# Shaping a nanobody against a Lactococcus bacteriocin immunity protein

The nanobody covers a helical face of this bacteriocin immunity protein, where charged and hydrophobic side chains mingle, along with the loop near the target's N-terminus.

Target sequence: MSQKKVKFTKVEREFLDELCYLLDSADVYPEEKKKLIIAKELFEKGEYFPNVVRRIEFTFREQALRGGLSPEFNSVYTKIPVILRKTVPLGSNPGIMQVMPL

Starting nanobody: QVQLVESGGGLVQAGGSLRLSCAASGRTSRHYGLGWFRQAQGKEREFVATIEAKDGSTYYTNSVKGRFTISRDDATNTVYLQMNSLKPEDTAIYYCAAALVSLFENGDSDDDSYYWGQGTQVTVSS

The structures and binding outcomes here are all predictions, with no experiment behind them. Residues are numbered sequentially along each chain, not by an antibody scheme. Every swap is in the nanobody and is made on the parent sequence, the best design so far.

## 1. CDR2 and the end of CDR3

Which way does Glu52Gln/Tyr115Gln move binding? Predicted binding deteriorates, and the parent stays.

Glu52 has no steady contact, but Tyr115 hydrogen-bonds to the target's Arg13 and Asp17 and rests against Arg13. Losing that ring may be the cost, though the variant cannot be placed reliably enough to tell.

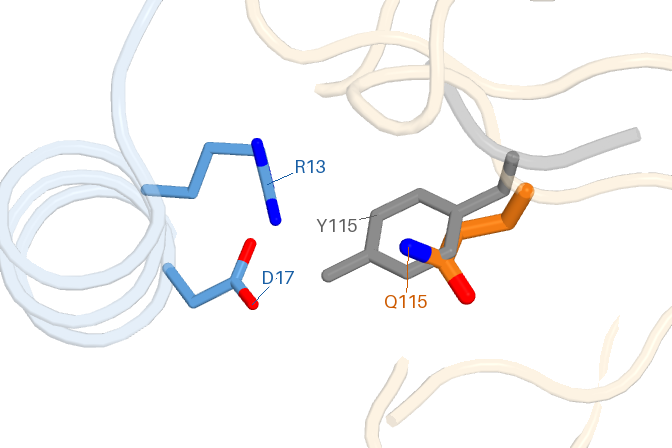
Tyr115Gln beside target Arg13 and Asp17, with the old side chain gray, the new one orange and target residues blue, as in all close-ups. In every panel, a dashed line is a polar contact in that particular model; the text counts only contacts that most of the models share.

## 2. A pair in CDR3

Does Asp108Asn/Tyr114Phe make a better or a worse binder? A better one, by prediction, so both swaps carry forward.

Position 108 gives up its salt bridge to target Lys7, and 114 leaves target Lys5 to graze Arg13. Meanwhile Leu100 gains packing against target Asp17, and Asn106 against target Val6. These mixed changes do not clearly explain the gain.

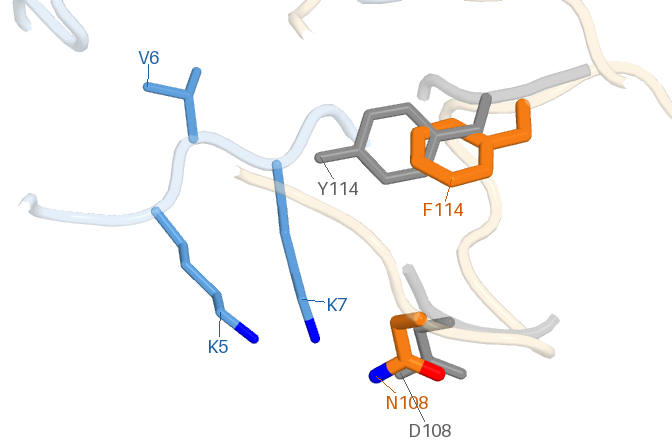
Asp108Asn/Tyr114Phe with target Lys5, Val6 and Lys7.

## 3. Two tyrosines

What effect does Tyr32His/Tyr115Gln have? A very unfavourable one: modelled binding suffers badly, and the parent stays.

Tyr32, in CDR1, and Tyr115 both hydrogen-bond to target Asp17. The shorter replacements may not reach it, but no dependable pose emerges.

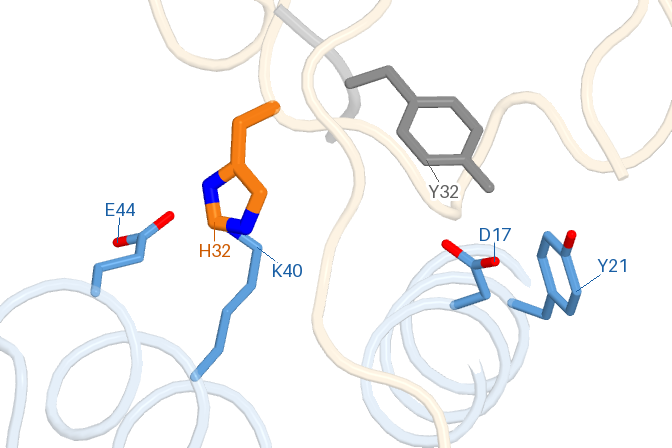
Tyr32His, laid onto the parent's pose, with target Asp17, Tyr21, Lys40 and Glu44.

## 4. Positions 31, 112 and 115

Would the nanobody bind better or worse after His31Lys/Asp112Tyr/Tyr115Val? Far worse, the prediction says, so none is kept.

His31 nestles against target Cys20, Leu23 and Lys40, where a lysine could meet like charge. Asp112's backbone and Tyr115 both hydrogen-bond to target Arg13. With the variant's placement uncertain, no single swap can be blamed.

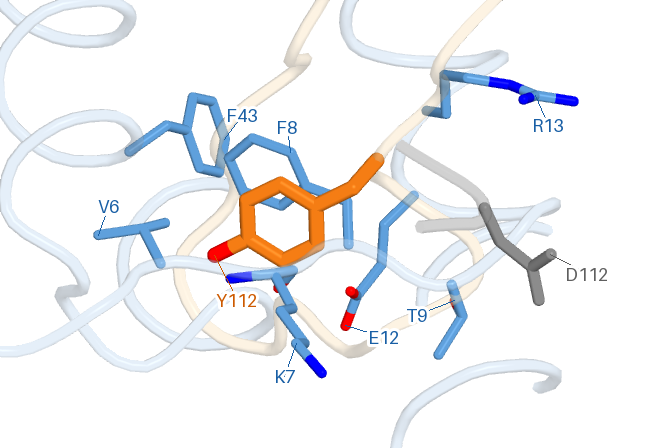
Asp112Tyr, laid onto the parent's pose, near target Phe8, Thr9 and Arg13.

## 5. Positions 27, 100 and 106

How does Arg27Lys/Leu100Ile/Asn106Met compare with the parent? It is expected to bind more weakly and is set aside.

The pose shifts. Lys27 still lies against target Tyr21, but Ile100 keeps only Leu16 of leucine's target partners, Leu16, Asp17 and Cys20. Met106 moves to target Lys5, and its side chain cannot replace asparagine's hydrogen bond to the target's Val6 backbone.

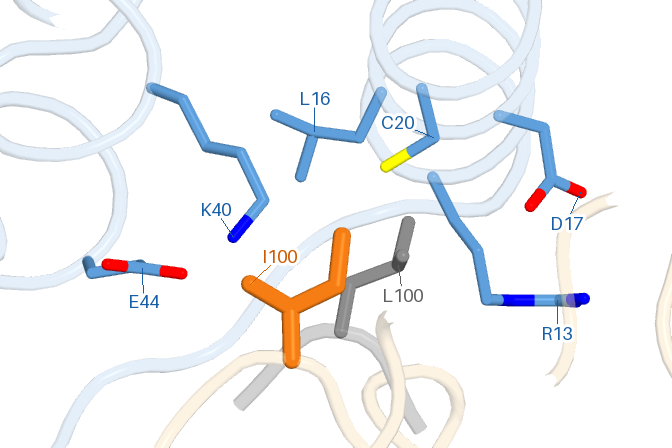
Leu100Ile near target Leu16, Asp17 and Cys20.

## 6. Positions 106 and 111

What does Asn106Val/Asp111Ile do to affinity? It lowers predicted affinity, leaving the parent in place.

In a shifted pose, Val106 only brushes target Lys5, and Ile111 loses aspartate's faint touch on target Lys7. The hydrogen bond to target Val6 disappears again, a plausible cost.

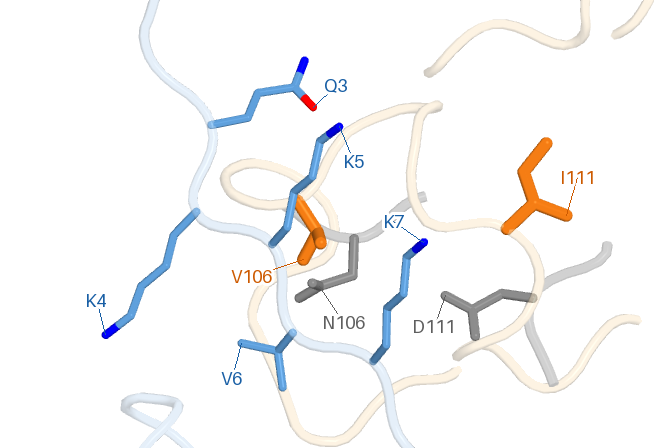
Asn106Val/Asp111Ile along target Lys5, Val6 and Lys7.

## 7. Positions 30 and 106

In which direction does Arg30Gln/Asn106Tyr take binding? Downward in the model, so the parent remains.

Gln30 hydrogen-bonds to target Asp24, but arginine's salt bridge and backbone bond there are gone. Tyr106 leans on target Lys5 and Lys7 instead of bonding to Val6. Either loss could matter.

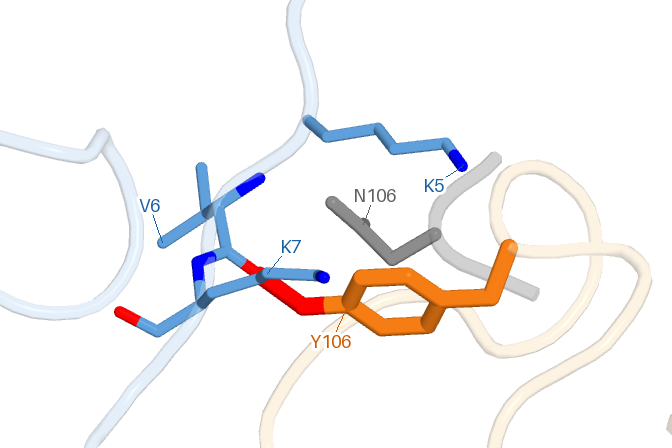
Asn106Tyr, with the parent laid onto the new pose, near target Lys5, Val6 and Lys7.

## 8. Three places in CDR3

Is Leu100Ser/Asp111Phe/Tyr115Met a better or a worse binder? Neither: it is predicted to stay comparable, and the parent is retained.

Phe111 and Met115 find no steady partner. The pose shifts, however: Ser100 keeps target Leu16, and the backbones of Ser100 and His31 bond to target Lys40. These new bonds may offset the loss of Tyr115.

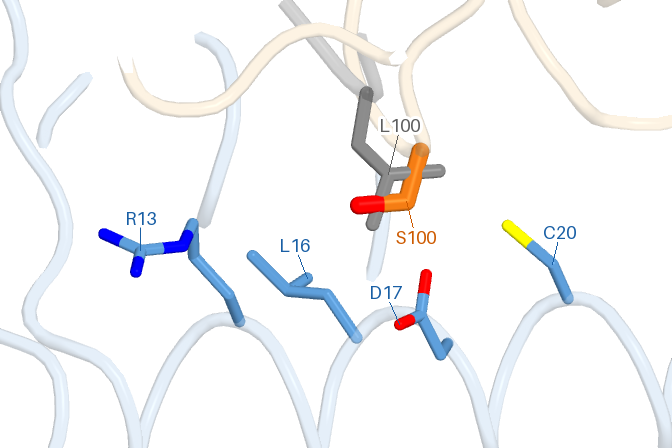
Leu100Ser with target Arg13, Leu16, Asp17 and Cys20.

## 9. Positions 105 and 113

How does Glu105Tyr/Ser113Glu affect binding? Unfavourably, as computed, and it is dropped.

Glu105 hardly reaches target Gln3 and Lys5, whereas Ser113 hydrogen-bonds to the target's Phe8 backbone. Glutamate is longer and lacks serine's donor hydroxyl, a possible cause, though the variant has no trustworthy pose.

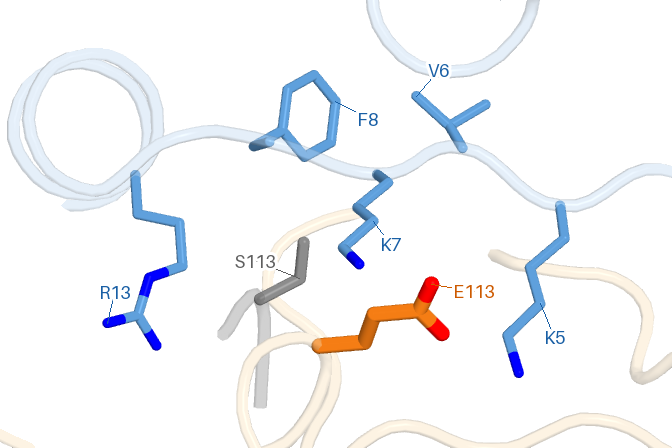
Ser113Glu near target Lys7, Phe8 and Arg13.

## 10. Neighbours in CDR3

Should binding be better or worse after Phe114Arg/Tyr115Ser? Much worse, by prediction, so the parent stands.

Phe114 grazes target Arg13, which could repel an arginine, and serine is probably too small to span target Arg13 and Asp17 as Tyr115 does. Without a settled pose, both ideas remain inferences.

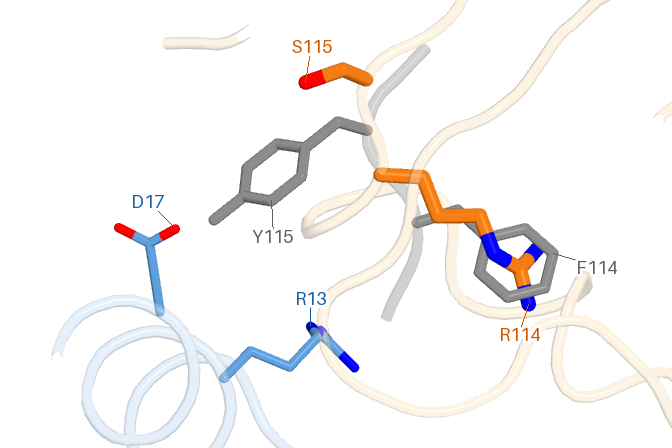
Phe114Arg/Tyr115Ser beside target Arg13 and Asp17.

## 11. Positions 32 and 115

How does Tyr32Leu/Tyr115Phe bind relative to the parent? It is modelled to bind far more weakly and is discarded.

Both tyrosine hydroxyls that can bond to target Asp17 vanish, along with the ring at 32. That may leave the carboxylate poorly partnered, although the model cannot position this variant with confidence.

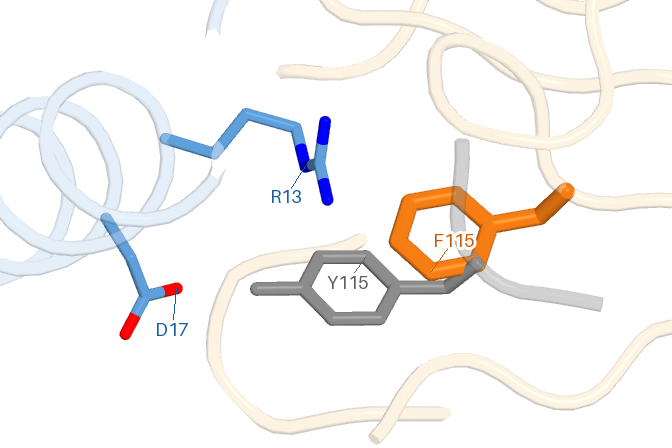
Tyr115Phe beside target Arg13 and Asp17.

## 12. Returning to 30 and 106

What happens to affinity with Arg30Ser/Asn106Gln? Predicted affinity rises, and this becomes the parent sequence.

Ser30 trades the salt bridge to target Asp24 for a hydrogen bond and keeps the backbone bond. Unlike methionine, valine or tyrosine, Gln106 preserves the bond to target Val6, suggesting that an amide suits this spot. Asp112 also gains packing on target Thr9, and Phe114 a backbone bond to target Arg13.

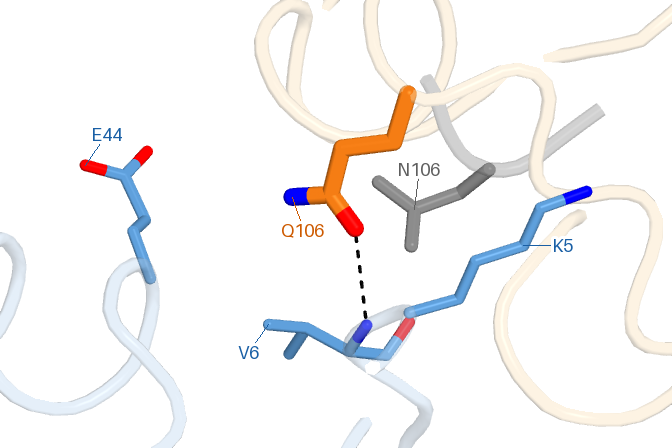
Asn106Gln with target Lys5, Val6 and Glu44.

## 13. Positions 28 and 105

Which way does binding go with Thr28Ile/Glu105Phe? Computed binding improves, and both swaps are kept.

Thr28 only skims target Tyr21 and Asp24, and neither Ile28 nor either residue at 105 has a steady contact. The benefit may be indirect: Arg27 gains a backbone bond to target Tyr21, and Ser29 settles against target Cys20 and Tyr21.

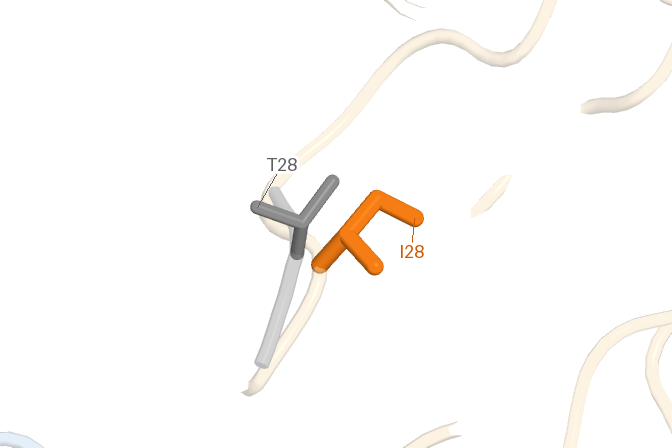
Thr28Ile, with no target residue close enough to be drawn.

## 14. CDR1 and CDR2

Does Tyr32Phe/Glu52Arg/Ala53Val yield a better or a worse binder? A better one in the model, making it the new parent.

Phe32 gives up the hydrogen bond to target Asp17 but packs against Asp17 and Cys20, so that hydroxyl appears dispensable with Tyr115 present. Positions 52 and 53 make no steady contact before or after, and the contacts leave the gain unexplained.

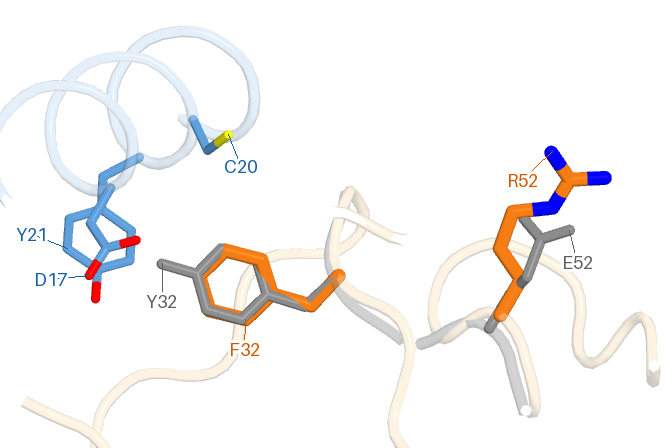
Tyr32Phe/Glu52Arg with target Asp17, Cys20 and Tyr21.

## 15. Positions 29, 30 and 110

What is the effect of Ser29Tyr/Ser30Tyr/Asp110Glu? Predicted binding suffers, so the parent stays.

The rings add packing along the target helix, but both serine side-chain bonds to target Asp24 go. Arg27 loses its bonds to target Tyr21 and Glu72, and Glu110 leaves target Lys7. The added bulk seems not to repay these losses.

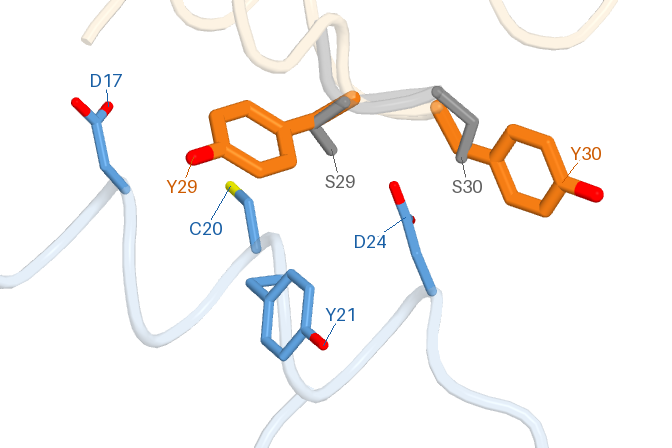
Ser29Tyr/Ser30Tyr with target Asp17, Cys20, Tyr21 and Asp24.

## 16. Positions 29 and 103

Would Ser29Arg/Leu103Tyr bind better or worse? Far worse, it is predicted, and neither swap is kept.

Ser29 sits against target Tyr21 and bonds to Asp24, while Leu103 rests on target Val6 and Phe8. Larger side chains may crowd either site, but no reliable pose is available to check.

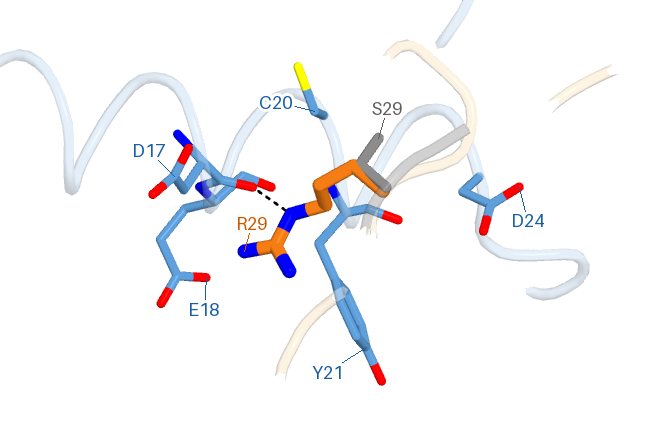
Ser29Arg near target Cys20, Tyr21 and Asp24.

## What this target wants

The best design overall is design 14, predicted to bind far better than the start, with a confidently modelled interface. It carries Thr28Ile/Arg30Ser/Tyr32Phe/Glu52Arg/Ala53Val/Glu105Phe/Asn106Gln/Asp108Asn/Tyr114Phe.

Its sequence: QVQLVESGGGLVQAGGSLRLSCAASGRISSHFGLGWFRQAQGKEREFVATIRVKDGSTYYTNSVKGRFTISRDDATNTVYLQMNSLKPEDTAIYYCAAALVSLFFQGNSDDDSFYWGQGTQVTVSS

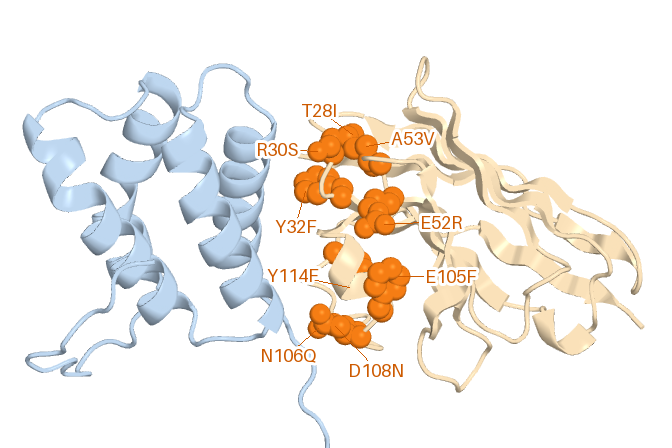
The whole final complex, target pale blue and nanobody pale orange, with side chains that differ from the start as orange spheres.

Because swaps always came in groups, each preference is an inference. In CDR1, the predictions favor Arg27 against target Tyr21 and Glu72, small hydroxyl side chains at 29 and 30 for target Asp24, His31 against target Cys20, Leu23 and Lys40, and a phenyl ring at 32 over target Asp17 and Cys20.

In CDR3, they favor Leu103 on target Val6 and Phe8, and partners for the target loop's backbone: amides at 106 and 108 for Val6, and Ser113 for Phe8. Tyr115 suits target Arg13 and Asp17; only one design lacking it held level, in a shifted pose.

The predictions argue against bulk at 29 and 30, giving up the amide at 106, glutamate at 113, and replacing Tyr115 without compensating contacts.